Researcher: The target is an HTH hxlR-type domain-containing protein from Levilactobacillus namurensis. The site spans helices, strands and a loop, and the binder is a nanobody.

Target: MTTEALEGLRVVQTLVANPRQWRILLCLMNGPQATAALAPAGTSNRWWLTLGALWGLWRHRLIVFHVKQRVWTLSPTGQSLRPVFTAILACTHTENGG

Starting nanobody: EVQLVESGGRLVRTGGSLRLSCAASGFTSSITAMGWFRQAPGKEREVVAAILIAFDIRWHADFVKGRFTISRDNAKNTVYLQMNSLKPEDTAVYYCAAEAEYYRGGELVTSQYWGQGTQVTVSS

In silico complex, binder last:
Amino acid sequence: MTTEALEGLRVVQTLVANPRQWRILLCLMNGPQATAALAPAGTSNRWWLTLGALWGLWRHRLIVFHVKQRVWTLSPTGQSLRPVFTAILACTHTENGG
Amino acid sequence: EVQLVESGGRLVRTGGSLRLSCAASGFTSSITAMGWFRQAPGKEREVVAAILIAFDIRWHADFVKGRFTISRDNAKNTVYLQMNSLKPEDTAVYYCAAEAEYYRGGELVTSQYWGQGTQVTVSS
């Protein structure tokens, strides 16, 4: 297995295996969102984890920050992941029959 | 590696003001986020304020909104917490935290770093 193949698998595992990043992507599929709308309300450490998750998604070029409007959107690459999300939901729905 | 040094914690009266500083050193260009946490005796550590460096996205917890302000000195990789209208319930050890990214063997690794903490005590 090549280094490129392992890196690709790692990106997919990060997207799929990280529920916080997954939730952010789902929110952004519904349109532009301010940072506050992507983090839960309250005083929990979840805000810190939300900022880290946003940075990771941005580093992998899945989201874009619009500086003037101060909102996040999906990048073209992020939007291209809709079929992956749909397939995962279909598998989860099918597998949860037991 | 990233190293964080907090300063500025001390005893102040209710209604007073205080400014905490956190100086980052080491591989500071790898820092992606910084923030302030606090922990009172017998309580869980809680986030007070945070900043995502590249986009200057700042956040403050609801319990300090309007009273505390996070800011950053880009030239010195230093973040500050300006604390106004202090209350006895703000008494805690305040910690600086940073998140940083490094390349290690061609892979991007994310690490979290903490300072040693600085005590803030607000008297009645």
């Amino acid at each position: 297995m090549t280094t490129e193949a392992l890196e690709g698998l790692r990106v997919v595992q990060t997207l799929v295996a990280n529920p916080r990043q997954w939730r952010i992507l789902l929110c952004l599929m519904n349109g532009p969102q301010a940072t506050a709308a992507l983090a839960p309300a309250g005083t929990s450490n979840r805000w810190w984890l939300t900022l880290g998750a946003l940075w990771g998604l941005w580093r992998h070029r899945l989201i874009v920050f619009h500086v003037k409007q101060r909102v996040w959107t999906l990048s073209p690459t992020g939007q291209s992941l809709r079929p992956v999300f749909t397939a995962i939901l279909a598998c989860t729905h099918t597998e949860n029959g037991g | 590696e990233v190293q964080l040094v907090e300063s500025g914690g001390r005893l102040v009266r209710t209604g007073g003001s205080l400014r905490l500083s956190c100086a980052a050193s080491g591989f500071t260009s790898s820092i992606t986020a910084m923030g302030w946490f606090r922990q009172a005796p017998g309580k869980e550590r809680e986030v007070v304020a945070a900043i995502l460096i590249a986009f200057d996205i700042r956040w403050h917890a609801d319990f300090v909104k309007g009273r505390f302000t996070i800011s950053r000195d880009n030239a010195k990789n230093t973040v500050y917490l300006q604390m106004n209208s202090l209350k006895p319930e703000d008494t805690a050890v305040y910690y600086c935290a940073a998140e940083a990214e490094y390349y290690r063997g061609g892979e991007l690794v994310t690490s979290q770093y903490w300072g040693q903490g600085t005590q803030v005590t607000v008297s009645s």

Modeller: The site includes target W47, W48, W55, W58 and R59 in helices, and F65, R70 and W72 in strands. Numbering is sequential, without an antibody scheme. All structures and outcomes here are computed, not measured. Each candidate is compared with its parent, the best design so far.

Researcher: Would binder replacements T32->V + I57->S + W59->Y help or hurt the interaction?

Modeller: Hurt badly, in the prediction, and no reliable complex emerges. Binder I57 lay against target T35, F65 and W72, a largely nonpolar patch that serine probably covers poorly, though the other replacements may contribute.

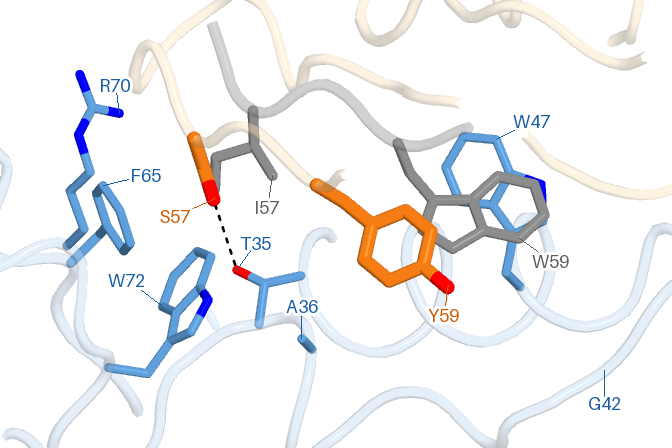
I57->S + W59->Y near target T35, W47, F65 and W72, with old side chains gray, new ones orange and target residues blue. Dashes in these pictures mark polar contacts in a single prediction; the description keeps to bonds found in a majority of the models.

Researcher: Does A33->M + L52->F + D56->W favour binding or disfavour it?

Modeller: It is predicted to disfavour it strongly. Binder A33 touched target W48, and L52 met target W55 and W72. Three larger side chains may crowd the interface, but their placement is uncertain.

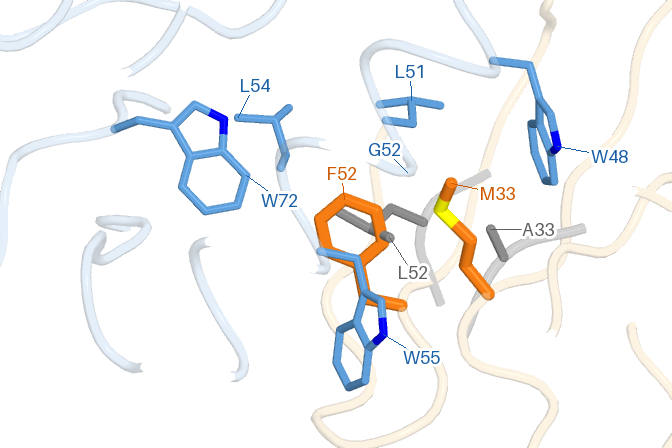
L52->F + A33->M near target W48, W55 and W72.

Researcher: What happens to binding with A33->P + M34->V?

Modeller: It is predicted to improve, making this the parent. In CDR1, proline extends alanine's contact with target W48 to L51 and G52, while residue 34 stays peripheral. That may outweigh losses, including binder E101's hydrogen bond to target W55.

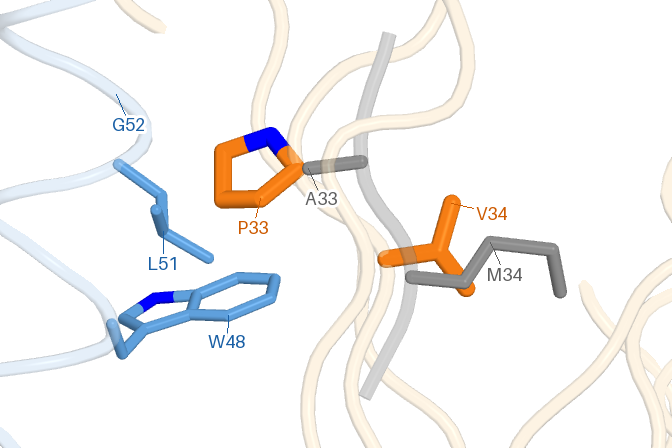
A33->P + M34->V near target W48, L51 and G52.

Researcher: Can you tell me whether P33->A + V34->L damages the interface?

Modeller: Yes, predicted binding suffers. Alanine gives up target L51 and G52, although binder E101's hydrogen bond returns. Leucine only grazes target W48, but cannot be cleared of blame.

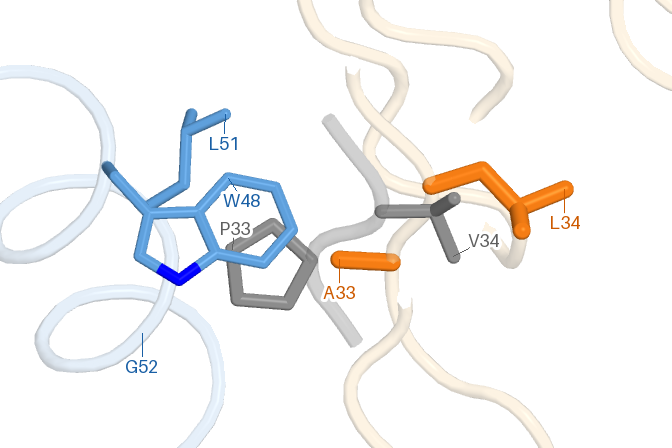
P33->A + V34->L near target W48, L51 and G52.

Researcher: Would F55->W + W59->L in CDR2 help or hurt?

Modeller: Neither, by the prediction, so the parent stays. The new tryptophan keeps the aromatic contacts with target W58, F65 and W72 and adds a backbone hydrogen bond to R70. Leucine retains target W47 and reaches A36 and L51.

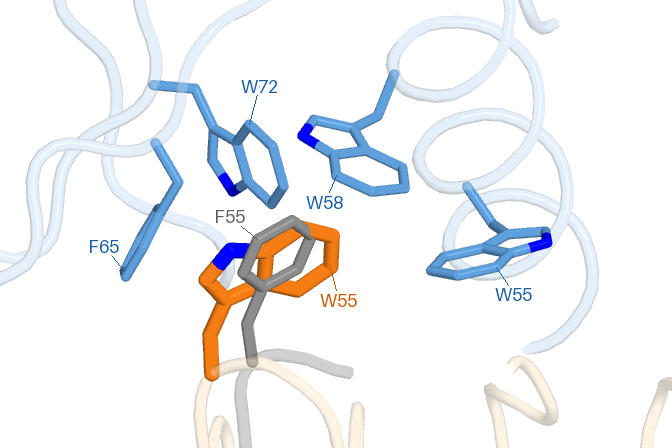
Binder F55->W near target W58, F65 and W72.

Researcher: Does P33->A + A54->R + L108->I favour binding or disfavour it?

Modeller: Favours it, as modelled, and this becomes the parent. Arginine's long side chain extends from target W55 to W58, plausibly because aromatic faces suit its positive charge. Isoleucine in CDR3 meets target R59. Alanine again loses target L51 and G52 as binder E101's hydrogen bond returns. The credit cannot be separated.

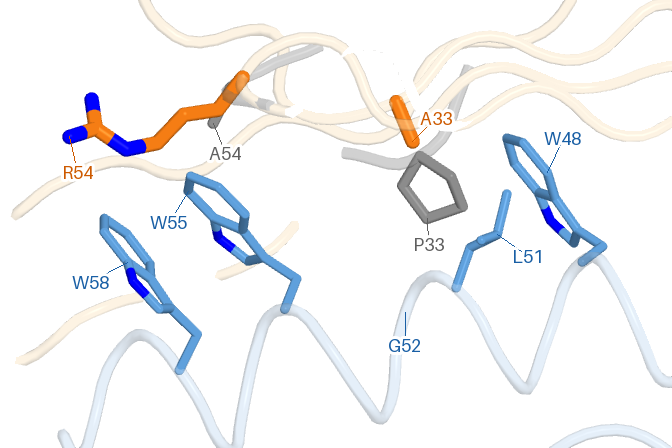
P33->A + A54->R near target W48, W55 and W58.

Researcher: What happens with F55->P + E101->D?

Modeller: Predicted binding gets much weaker, with no dependable structure. Binder F55 sat among four target aromatics, while E101 hydrogen-bonded to target W55 and paired with R59. Proline removes the aromatic ring and may distort CDR2; aspartate shortens the acid's reach.

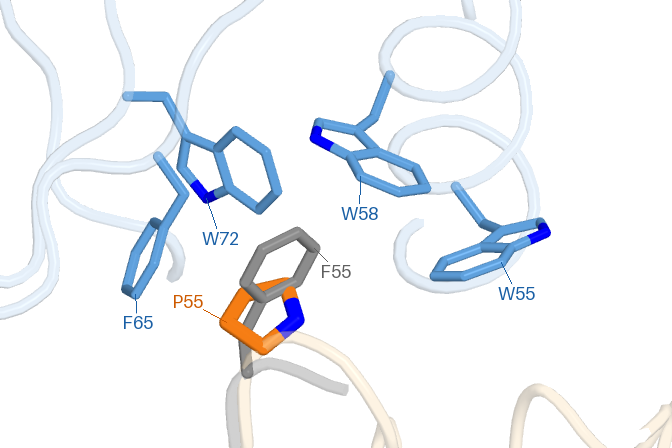
F55->P laid onto the parent's pose, near target W55, W58, F65 and W72.

Researcher: Does T32->G + L52->I + A97->Y damage the interface?

Modeller: Yes, severely, in the prediction. Tyrosine settles against target W48, but binder positions 32, 52, 54 and 55 all lose their packing with target W55. Uncovering that broad ring probably costs more than tyrosine supplies.

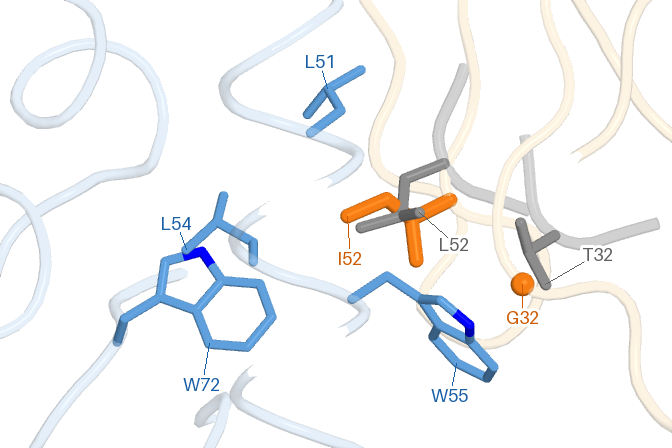
L52->I + T32->G near target L51, W55 and W72.

Researcher: Would T32->Y + F55->V + E99->Y help or hurt?

Modeller: It is expected to hurt greatly. Of phenylalanine's four aromatic partners, the smaller valine keeps only target W58, and both backbone hydrogen bonds to target R70 vanish. Binder Y99's new hydrogen bond to target W48's backbone apparently cannot compensate.

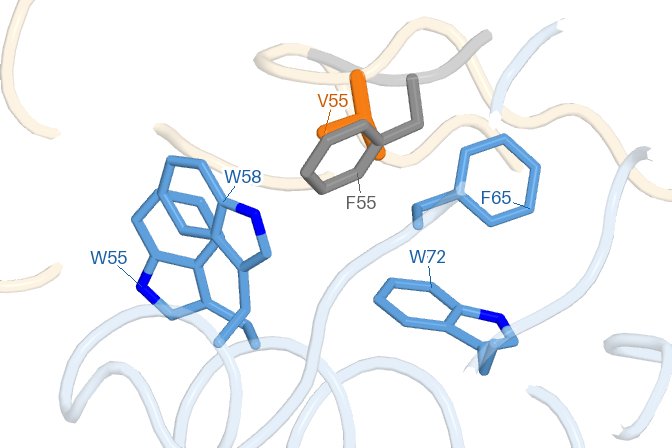
F55->V near target W55, W58, F65 and W72.

Researcher: Does T32->I + R54->V + I57->N favour binding or disfavour it?

Modeller: Strongly disfavours it, as computed. Isoleucine keeps target W55, but valine misses W58. Asparagine hydrogen-bonds to target T35 yet loses W72, again suggesting that this patch prefers a nonpolar partner.

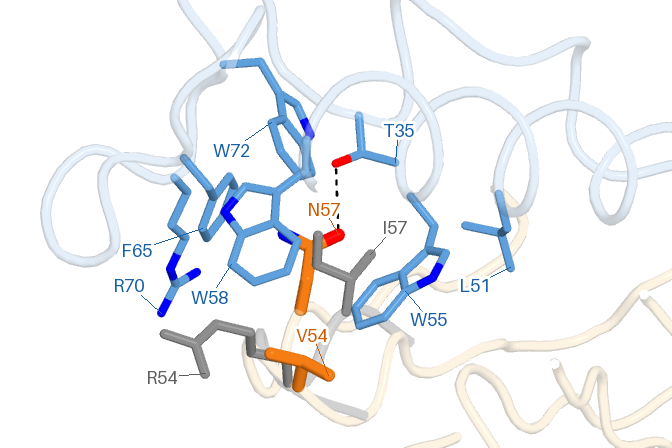
I57->N + R54->V near target T35, W58, F65 and W72.

Researcher: What happens if we go with A33->G + D56->T?

Modeller: Predicted binding falls sharply, without a convincing pose. Glycine removes the methyl that touched target W48. Binder D56 made a backbone hydrogen bond to target R70, which branched threonine might disturb by reshaping the loop.

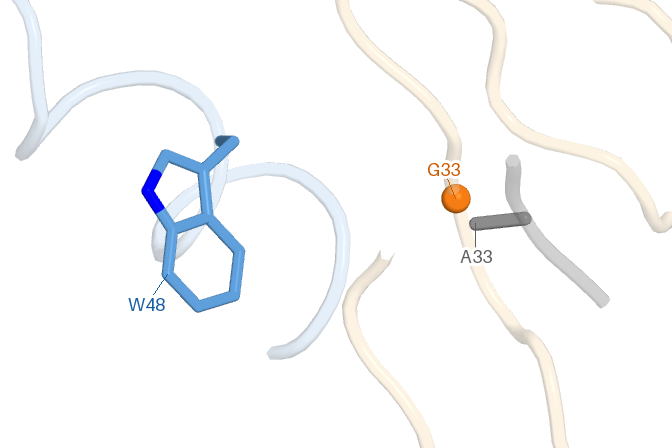
A33->G beside target W48.

Researcher: Can you tell whether F55->L + D56->P + I57->V damages the interface?

Modeller: Yes, binding is expected to suffer. Leucine loses target W55 and F65, and valine loses T35. Proline reaches target F65 and V67, but both backbone hydrogen bonds to R70 disappear. Being nonpolar seems insufficient here.

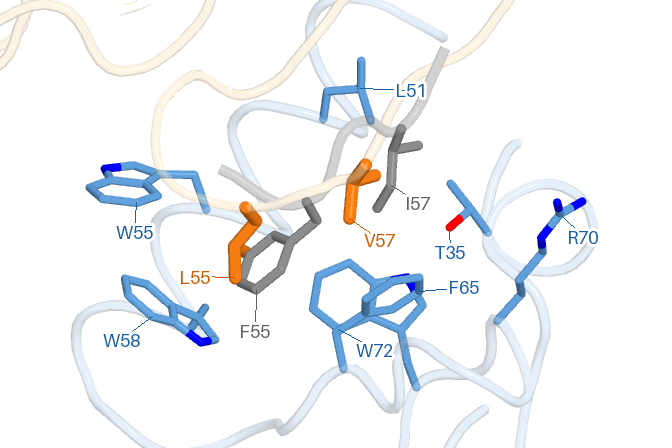
F55->L + I57->V near target T35, W55, F65 and W72.

Researcher: Would I51->F + R54->G help or hurt?

Modeller: Hurt considerably, the prediction says, leaving the arrangement unresolved. Glycine has no side chain to cover target W55 and W58. Binder I51 hardly met the target, so phenylalanine might instead upset the nanobody's own packing.

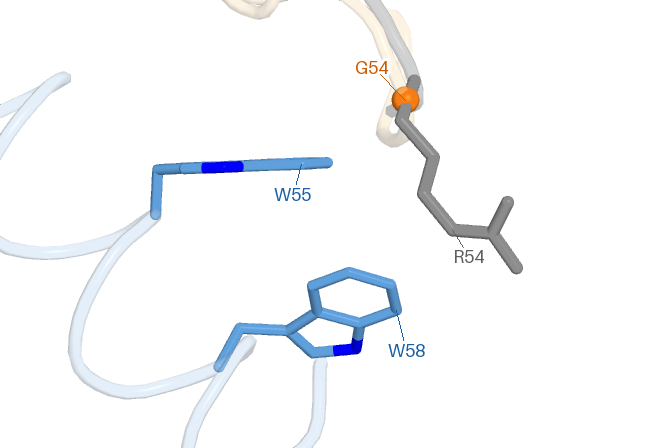
R54->G laid onto the parent's pose, near target W55 and W58.

Researcher: Does G35->V + I51->M + Y103->W favour binding or disfavour it?

Modeller: Heavily disfavours it, as modelled, with no trustworthy complex. All three original residues only brushed the target, so the contacts don't explain this.

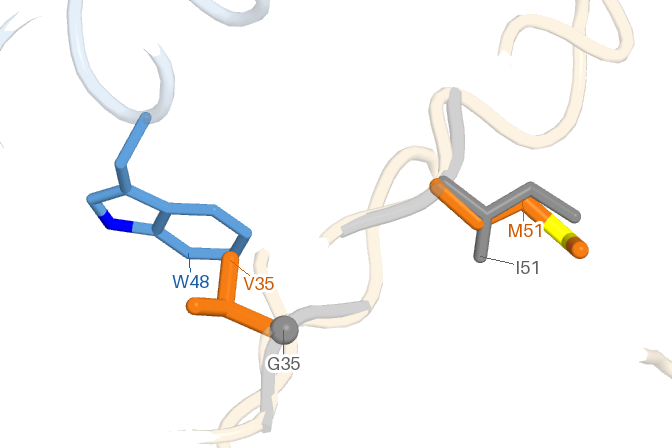
G35->V + I51->M laid onto the parent's pose, near target W48.

Researcher: What happens with A33->Q + V34->M + S111->T?

Modeller: Predicted binding improves, giving a new parent. Glutamine keeps the contact with target W48 and hydrogen-bonds to its backbone. Binder A97 and E101 gain packing against target W48 and R59, respectively. The other two replacements make little or no contact, so glutamine is a plausible but unproven cause.

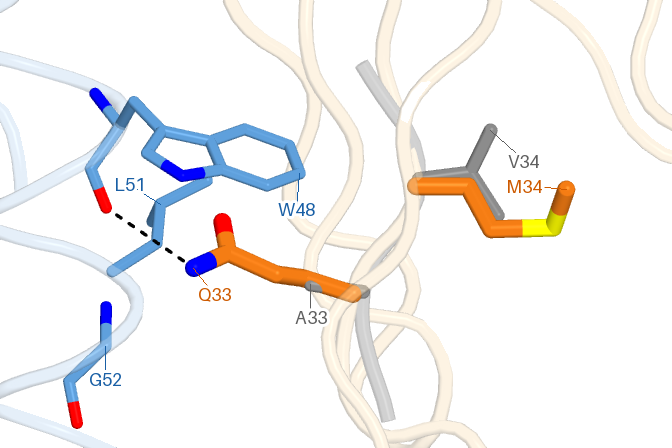
A33->Q + V34->M near target W48, L51 and G52.

Researcher: Does Q33->E + A97->L + E101->W damage the interface?

Modeller: Yes, predicted binding suffers greatly, and no clear pose remains. Tryptophan cannot preserve the salt bridge to target R59, while added charge and bulk near target W48 may also fit poorly.

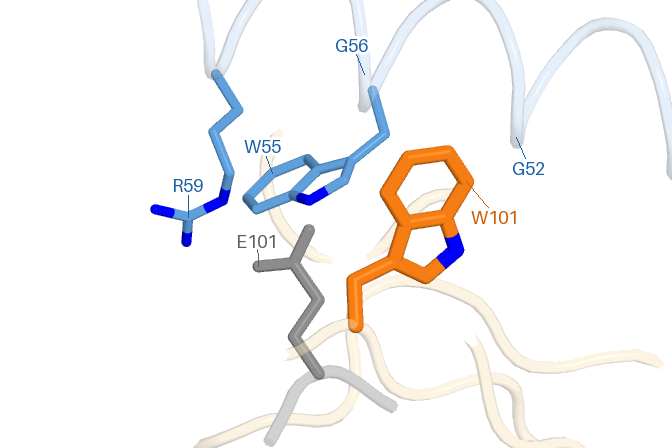
E101->W laid onto the parent's pose, near target W55 and R59.

Researcher: Would Q33->I + E101->D help or hurt?

Modeller: Neither, really, as computed; the parent stays. Aspartate keeps the hydrogen bond to target W55 and salt bridge with R59, suggesting proline was the trouble in F55->P + E101->D. Isoleucine trades glutamine's hydrogen bond for contact with target L51, while binder E99 gains a hydrogen bond to target W48.

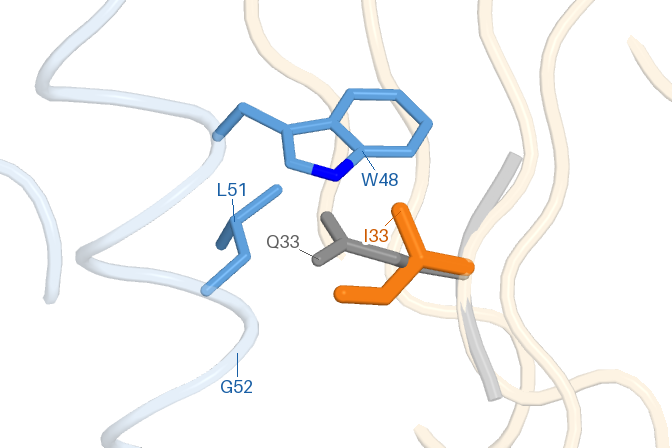
Q33->I near target W48, L51 and G52.

Researcher: Does M34->V + E99->R favour binding or disfavour it?

Modeller: Neither, the prediction suggests, so the parent is kept. Arginine rests against target W48 and binder Q33 gains a hydrogen bond to target G52's backbone, without evident benefit.

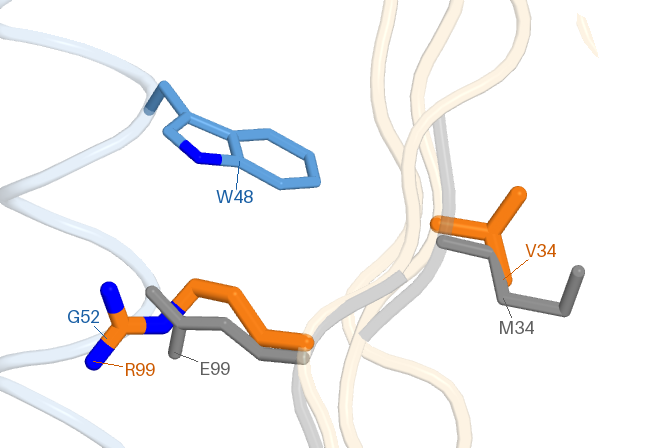
E99->R + M34->V near target W48 and G52.

Researcher: Which design is best overall?

Modeller: The one carrying A33->Q + A54->R + L108->I + S111->T. It is predicted to bind far better than the start, with a confidently modelled interface.

Final nanobody: EVQLVESGGRLVRTGGSLRLSCAASGFTSSITQMGWFRQAPGKEREVVAAILIRFDIRWHADFVKGRFTISRDNAKNTVYLQMNSLKPEDTAVYYCAAEAEYYRGGEIVTTQYWGQGTQVTVSS

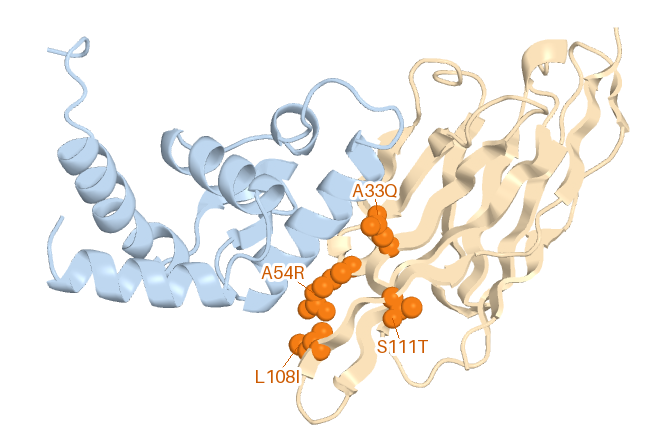
The final complex, with target pale blue, binder pale orange and side chains that differ from the start as orange spheres.

Researcher: What does this target want from a binder?

Modeller: The predictions favour covering its aromatic surface. In CDR2, that means an aromatic at 55 against target W58, F65 and W72, nonpolar residues at 57 and 59, and arginine at 54 across target W55 and W58. Binder T32 and L52 also cover target W55, while binder D56 keeps a backbone hydrogen bond to target R70. Binder position 33 suits glutamine or isoleucine against target W48, and 101 suits either acid opposite target R59.

They disfavour candidates that shrink binder residue 55, make 57 polar, put glycine at contact positions or enlarge several residues together. Because replacements came in groups, these individual preferences remain inferences.